Mutating a nanobody against a Peptoniphilus tetraphosphatase

The starting design is a 113-residue nanobody (VHH) modelled against the symmetrical bis(5'-nucleosyl)-tetraphosphatase of Peptoniphilus, or possibly one domain of it. All structures and outcomes here are computed predictions, not bench measurements.

Target sequence: MEDQKNEIISIVGEKRYEHILRVRDVAIDLAKNYNISVEKAEIAAYYHDCAKATTQDKIYELCKKYGLKLSYKMQKAPKIIHAPLGAIIANKKFGIEDKDILNAIKYHTTGRENMSMLEKIIFVSDYIEPNRKFDGIDEIRKLAFENIDIALYKSLNNMIGYLLLKDEYIVSDTIGARNYIMEKYKWENSLKHL

Starting nanobody: DVQLVESGGGLVQPGGSLRLSCAASESIVKRYAMAWYRQGPGEQRELVAVISSNGRTYYADSVKGRFTISRDNAKNMVYLLMSNLRPEDTAVYYCNRWAGRPWGQGTQVTVSS

Predicted starting complex, target first:
């Protein structure tokens, strides 16, 4: 990973690289907390934004280079493109083969139904890393270490609410992720903490 | 339930320095990210500095370059070295695990001419 630093910085810039390191540090702590592979969490976090080039045109160039055809939802919501593109680059350029790691990269912007624990950890780590600032973040940070599903649920609700407020396209994956957790949480917790 | 005891606060002149200490009751300092927070009069508690479990540090913009967080894993201690203090730094300072729940008594820092 250390010898990949210059390659990643050349794509994402130094500011994004510092964000990557902050997400990695949170993901390591969450992996320890939930007793899942720290190594996998570190790798998934390190590469999660590897396709987030500094301009949209550079992201489209990477799409062509790595053979990612833009789906309808990617055309309507271009900000999600770097996640599936990043999984391809992590596999083809950086030799990552673990499917759980690749899926954690692929779905880190949208979520999906029935996310693995690693997928949840990467999504939440990206949302709460120490440089993030938004109302209610300290509660979500606390919940991340108490119950990752509740932290993820609140994160998805905040994201959907923001997209509604801005009248932006909401991909069905994010709605599906939120509703999947809502059904599980409602069943297990009687909704007393929602 | 983790005990956290903050100390080292006091009255200091603008431009002065203080070192805050935090004693944890268990070996959580080694395992998790640790943080300093502060709460000024009539304000909400705010994050000041974080030290990750692997030693990387992060600072609020208002304290960057002036404050240094550190830790001693063997002693279960976390420190905040505060330099070039300003009246705006006046607050009760709290130590906790970065996502921790119970708050200690804190330690009062007052910066006044």
């Amino acid at each position: 990973m250390e010898d990949q630093k210059n390659e990643i910085i050349s794509i994402v810039g130094e500011k994004r690289y510092e964000h990557i390191l902050r997400v990695r540090d949170v993901a390591i702590d969450l992996a320890k907390n939930y007793n899942i592979s720290v190594e996998k969490a570190e790798i998934a976090a390190y590469y999660h934004d590897c396709a987030k080039a500094t301009t949209q045109d550079k992201i489209y160039e990477l799409c062509k280079k790595y053979g990612l055809k833009l789906s309808y939802k990617m055309q309507k919501a271009p900000k999600i493109i770097h996640a599936p593109l990043g999984a391809i680059i992590a596999n083809k350029k950086f030799g990552i083969e673990d499917k759980d790691i690749l899926n954690a990269i692929k779905y880190h912007t949208t979520g999906r139904e029935n996310m693995s624990m690693l997928e949840k950890i990467i999504f939440v780590s990206d949302y709460i890393e120490p440089n993030r600032k938004f109302d209610g973040i300290d509660e979500i940070r606390k919940l991340a270490f108490e119950n990752i599903d509740i932290a993820l649920y609140k994160s998805l609700n905040n994201m959907i609410g923001y997209l509604l407020l801005k009248d932006e396209y909401i991909v069905s994956d994010t709605i599906g992720a939120r509703n999947y957790i809502m059904e599980k949480y409602k069943w297990e917790n009687s909704l007393k903490h929602l | 339930d983790v005990q956290l005891v903050e100390s080292g606060g006091g009255l200091v002149q603008p431009g002065g320095s203080l070192r805050l200490s935090c004693a944890a009751s268990e070996s959580i300092v080694k395992r998790y990210a640790m943080a300093w927070y502060r709460q000024g009069p009539g304000e909400q508690r705010e994050l000041v500095a974080v030290i990750s479990s692997n030693g990387r540090t992060y600072y609020a913009d208002s304290v960057k370059g002036r404050f240094t967080i550190s830790r001693d894993n063997a002693k279960n201690m976390v420190y905040l070295l505060m330099s070039n203090l300003r009246p705006e730094d006046t607050a009760v300072y709290y130590c906790n695990r970065w996502a921790g729940r119970p708050w200690g008594q804190g330690t009062q820092v007052t910066v006044s001419s």

Numbering is sequential along each chain, without an antibody scheme. The nanobody's CDR1 sits by target Asp29, Lys32 and Asn33. In CDR2, Ser52, Asn54 and Arg56 gather around target Asp25, while Tyr58 rests on target Pro130. From CDR3, Trp98 lies against target Val26, Ile128, Pro130, Arg141 and Phe145. Each mutant is built from, and compared with, the best design so far, which I call the incumbent.

1. Here's what S53T does to this binder: it greatly raises predicted affinity. In CDR2, Ser53 hydrogen-bonds to target Lys32, whereas Thr53 only grazes that lysine, so the contacts don't explain the gain. The branched threonine may steady the loop, but that is a guess. This mutant becomes the incumbent.

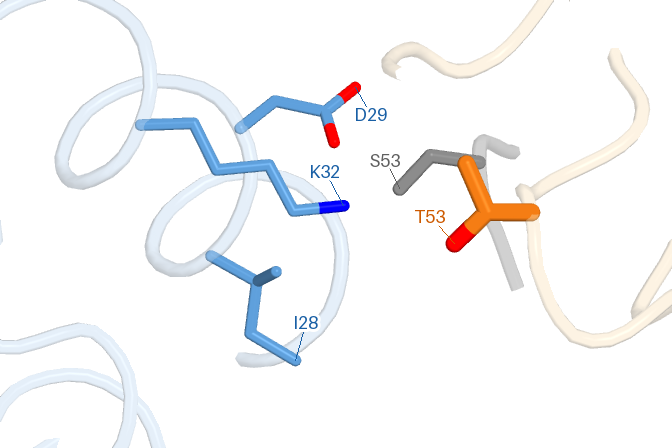
S53T near target Ile28, Asp29 and Lys32, with the old side chain gray, the new one orange and target residues blue. These views use one predicted model apiece and draw its polar contacts as dashes; only those that persist from model to model count as bonds in the text.

2. R56F is predicted to be highly detrimental to binding, relative to the incumbent. Arg56 in CDR2 forms salt bridges with target Glu18 and Asp25 and touches Leu21, although it also sits near the target's positive Arg24. The mutant cannot be placed reliably on the target. A rigid, uncharged ring plausibly suits this charged patch poorly, and Arg56 stays.

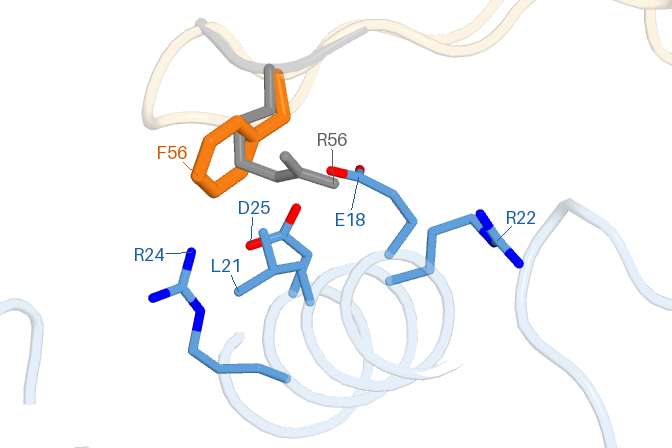
R56F laid onto the earlier design's pose, with target Glu18, Leu21, Arg24 and Asp25.

3. The R101E mutant is expected to bind on par with the incumbent. Arg101 in CDR3 leans against target Lys142, and glutamate keeps that contact while adding a salt bridge. Exposed ion pairs often gain little over being solvated, which may be the case here. The mutation is not kept.

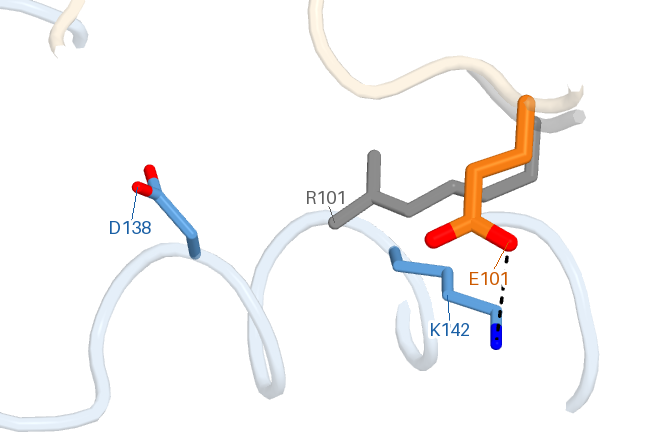
R101E beside target Asp138 and Lys142.

4. With Y58I, predicted affinity falls. Tyr58 in CDR2 lies against target Pro130 and Asn131, while isoleucine meets target Arg22 and Pro130. Binder Val50 also loses its contact with that proline, and a new salt bridge from binder Asp61 to target Lys133 apparently fails to compensate. A flat ring probably covers this target loop better than a short, branched chain. The incumbent stands.

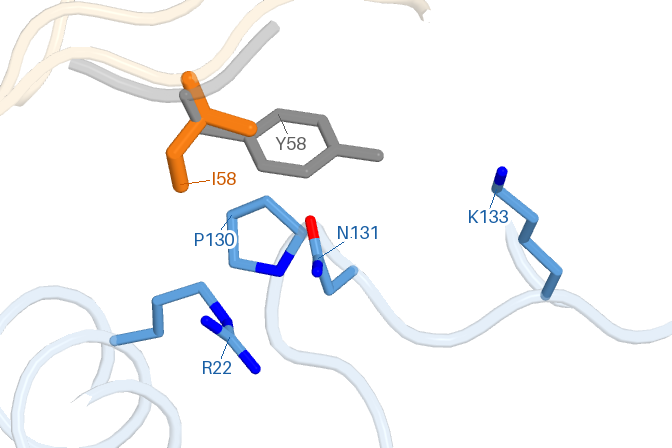
Y58I with target Arg22, Pro130, Asn131 and Lys133.

5. S52D is expected to be very damaging to binding. Ser52 in CDR2 sits directly against target Asp25, and the mutant has no dependable docked arrangement. The natural inference is repulsion between two carboxylates at close quarters. The mutation is dropped.

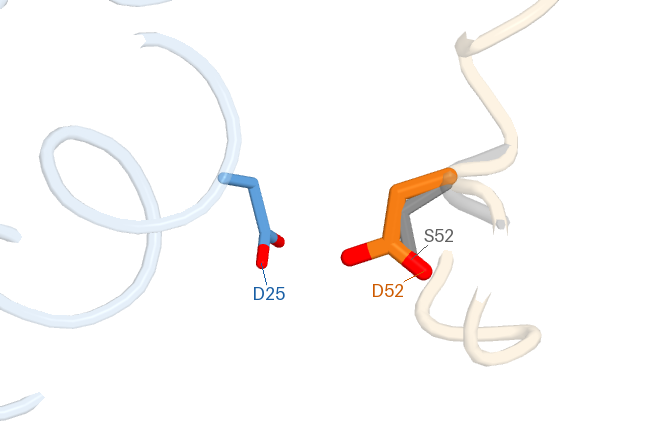
S52D laid onto the earlier design's pose, next to target Asp25.

6. The S52H mutant is predicted to bind more strongly than the incumbent. Histidine keeps serine's contact with target Asp25 and reaches far enough to hydrogen-bond to Asp29. Binder Thr53 also gains hydrogen bonds to target Asp29 and Lys32, while binder Arg31 lets go of that lysine. A longer hydrogen-bond donor seems to suit this acidic stretch of helix. S52H joins S53T in the incumbent.

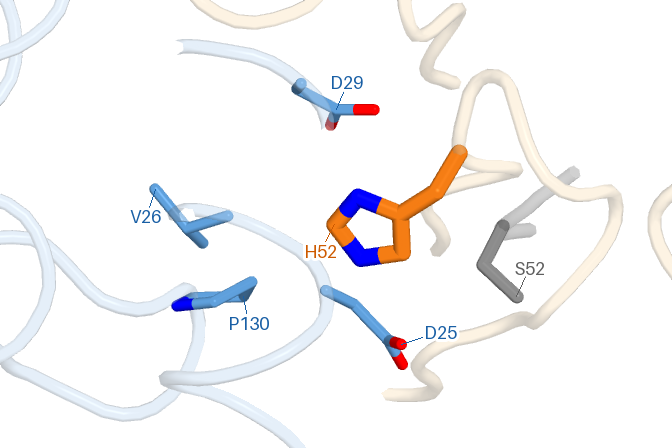
S52H among target Asp25, Val26, Asp29 and Pro130.

7. Here's what Y32N does: it leaves predicted affinity about unchanged. In the current design, neither tyrosine nor asparagine at this CDR1 position makes a consistent target contact, so there is probably little at stake. A salt bridge from binder Arg56 to target Glu42 disappears without evident cost. The incumbent keeps Tyr32.

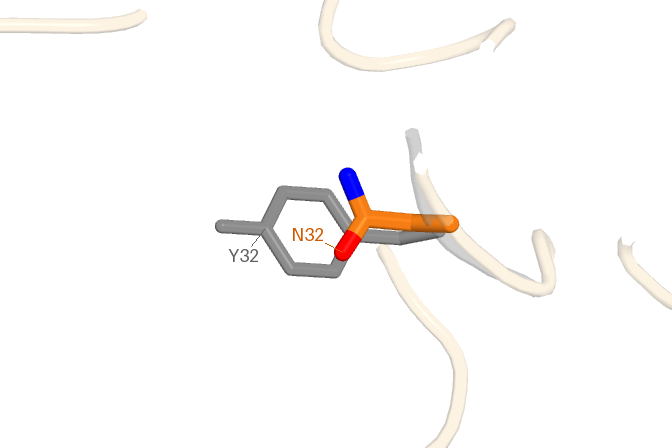
Y32N, with no target residue close enough to be drawn.

8. R56Q is expected to be severely detrimental to binding. In this incumbent, binder Arg56 lies along target Arg24 and Asp25 and forms salt bridges with Asp25 and Glu42. With glutamine, no trustworthy complex emerges. As with phenylalanine, the trouble may be a sizeable side chain that takes up room without offering any ion pairing. The mutation is discarded.

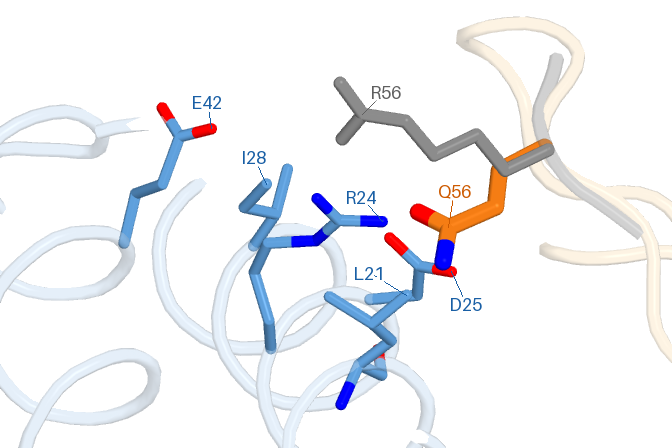
R56Q laid onto the earlier design's pose, with target Arg24, Asp25 and Glu42.

9. The A99T mutant is predicted to show weaker binding than the incumbent. Ala99 in CDR3 fits against target Arg141 and Lys142, whereas threonine meets Arg141 and Phe145. Meanwhile, binder Trp98 loses target Ile128, and binder Thr53 loses its packing against target Lys32. The extra bulk may nudge the nanobody out of its seat, and alanine stays.

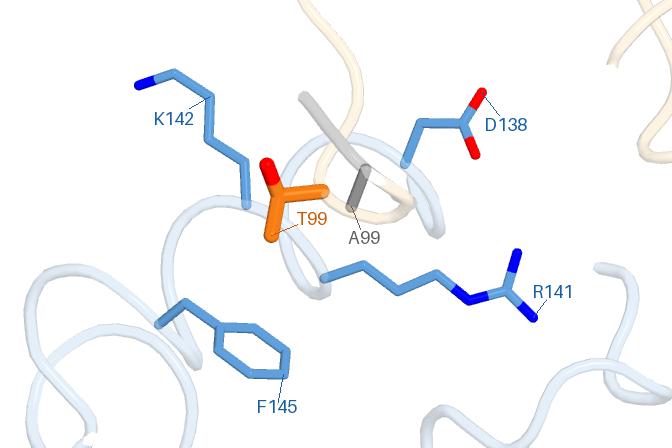
A99T facing target Asp138, Arg141, Lys142 and Phe145.

10. Here's what Y32N, R56G and R101E do together: they raise predicted affinity. Binder position 32 still has no lasting contact. Gly56 gives up arginine's salt bridges to target Asp25 and Glu42 and only brushes Asp25, but it also removes a positive charge beside target Arg24. Glu101 trades a salt bridge with target Glu139 for one with Lys142, and binder Asn54 gains contact with target Ile28. Glycine may let CDR2 settle in a way that phenylalanine and glutamine cannot. Still, although the other two mutations look neutral singly, R56G is never tested alone, so the credit belongs to the combination. All three enter the incumbent.

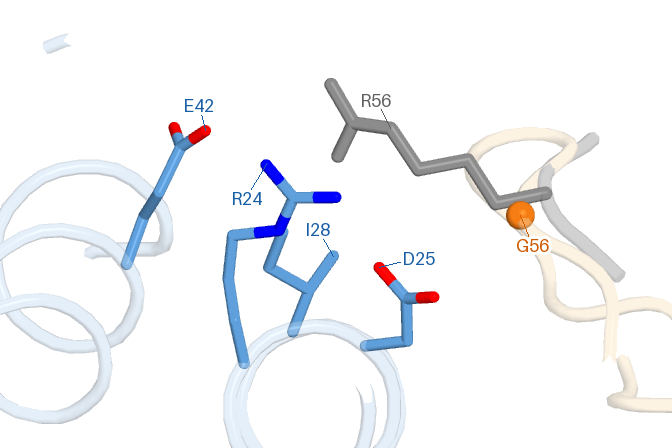
R56G with target Arg24, Asp25, Ile28 and Glu42.

11. N54S is predicted to be neutral for binding, relative to the incumbent. Both asparagine and serine at this CDR2 position hydrogen-bond to target Asp25 and touch Ile28, so either small polar side chain seems able to do the job. Asn54 is retained.

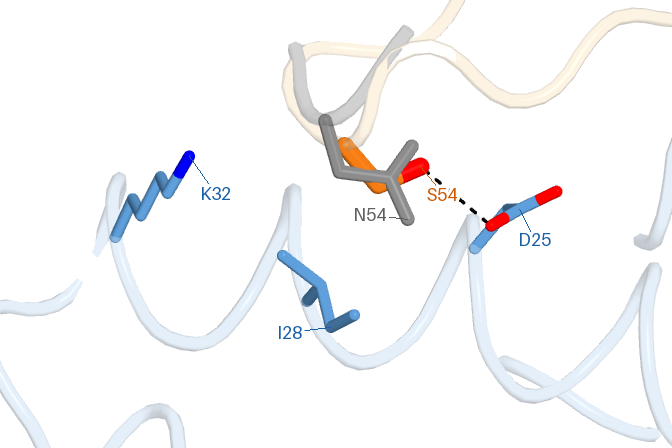
N54S near target Asp25, Ile28 and Lys32.

12. The Y58K mutant is expected to bind far more weakly than the incumbent. Binder Tyr58 now contacts target Arg22, Pro130 and Asn131, and hydrogen-bonds to the last of these. The lysine mutant finds no convincing placement. Losing the ring while bringing a positive charge near target Arg22 could account for that. The incumbent is unchanged.

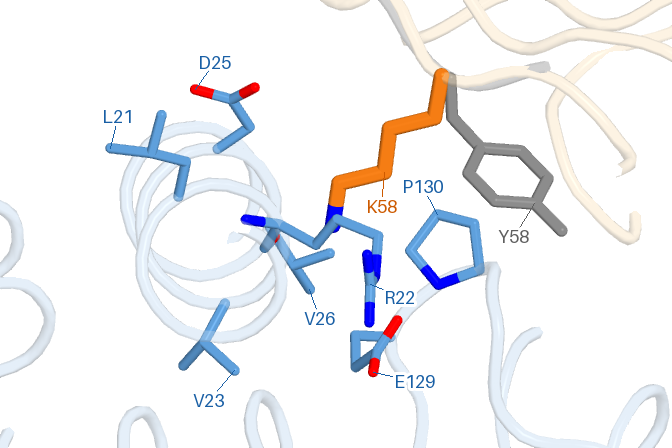
Y58K laid onto the earlier design's pose, with target Arg22, Asp25, Glu129 and Pro130.

13. As for V50R, it sharply lowers predicted affinity. Val50 in CDR2 makes a compact nonpolar contact with target Pro130, and with arginine the binding mode becomes uncertain. A long, charged side chain probably has no room here, even with target Glu129 nearby. Valine stays.

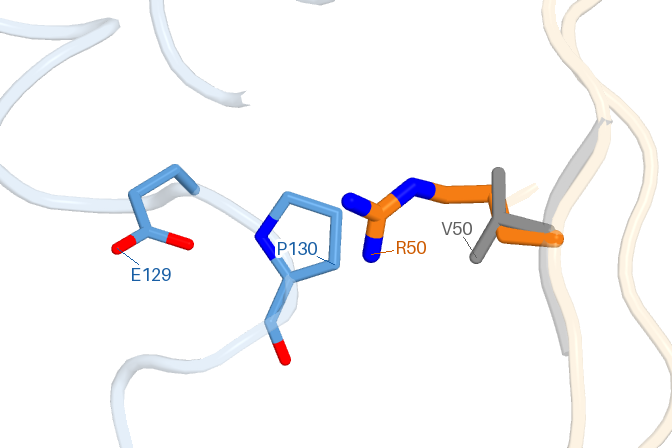
V50R laid onto the earlier design's pose, beside target Glu129 and Pro130.

14. Y58N is expected to be detrimental to binding. Like tyrosine, asparagine touches target Arg22 and Pro130 and hydrogen-bonds to Asn131, but the packing against Asn131 is gone. Taken with the isoleucine and lysine results, this suggests that the broad ring matters and a hydrogen bond alone cannot replace it. Binder Tyr58 remains.

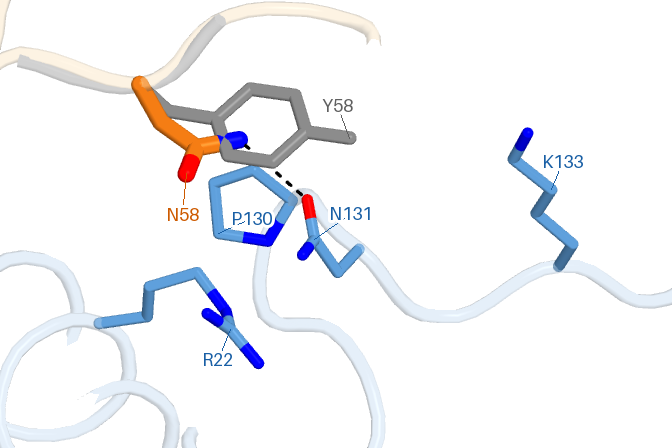
Y58N with target Arg22, Pro130, Asn131 and Lys133.

15. The mutant combining T53A, G56A and W98D is predicted to show much weaker binding. In the incumbent, Thr53 hydrogen-bonds to target Asp29 and Lys32, Gly56 skims target Asp25, and Trp98 spreads across target Val26, Ile128, Glu129, Pro130, Arg141 and Phe145. The mutant's position is too uncertain to read new contacts. Putting aspartate on a largely nonpolar patch is the obvious suspect, but the three effects cannot be separated. None is carried forward.

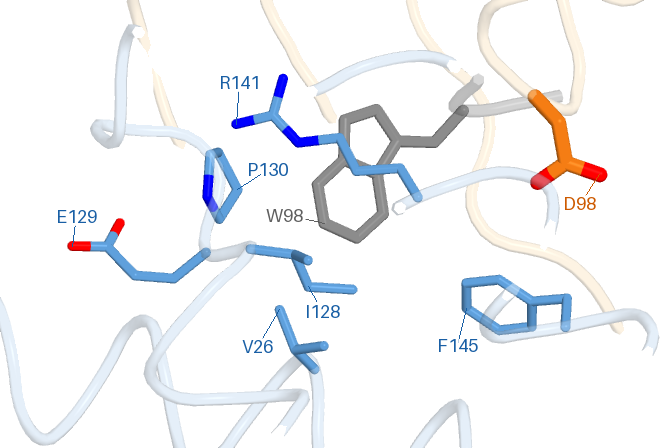
W98D laid onto the earlier design's pose, among target Val26, Ile128, Pro130, Arg141 and Phe145.

The best design overall is mutant 10, which carries Y32N, S52H, S53T, R56G and R101E. It is predicted to bind far better than the starting nanobody, and its interface is modelled with confidence.

Final sequence: DVQLVESGGGLVQPGGSLRLSCAASESIVKRNAMAWYRQGPGEQRELVAVIHTNGGTYYADSVKGRFTISRDNAKNMVYLLMSNLRPEDTAVYYCNRWAGEPWGQGTQVTVSS

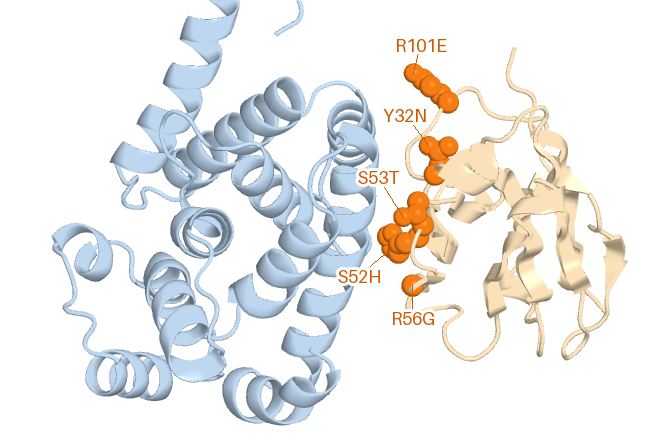
The whole final complex, with the target pale blue, the binder pale orange and side chains that differ from the start as orange spheres.

So what does this target want? Along the target helix bearing Asp25, Asp29 and Lys32, the predictions favor hydrogen-bonding binder residues: histidine at 52, threonine at 53, and asparagine or serine at 54. Around target Pro130, they favor nonpolar and aromatic cover from binder Val50 and Tyr58, joined by framework Leu47. Binder Trp98 spans the patch from target Val26 to Phe145 and looks like an anchor, though it is never changed alone, and its neighbor at 99 does better small.

At binder position 56, glycine is favored in combination with Asn32 and Glu101, each of which makes little difference alone. The predictions argue against an acid at 52, phenylalanine or glutamine at 56, arginine at 50, added bulk at 99, and giving up the aromatic ring at 58 or, probably, at 98.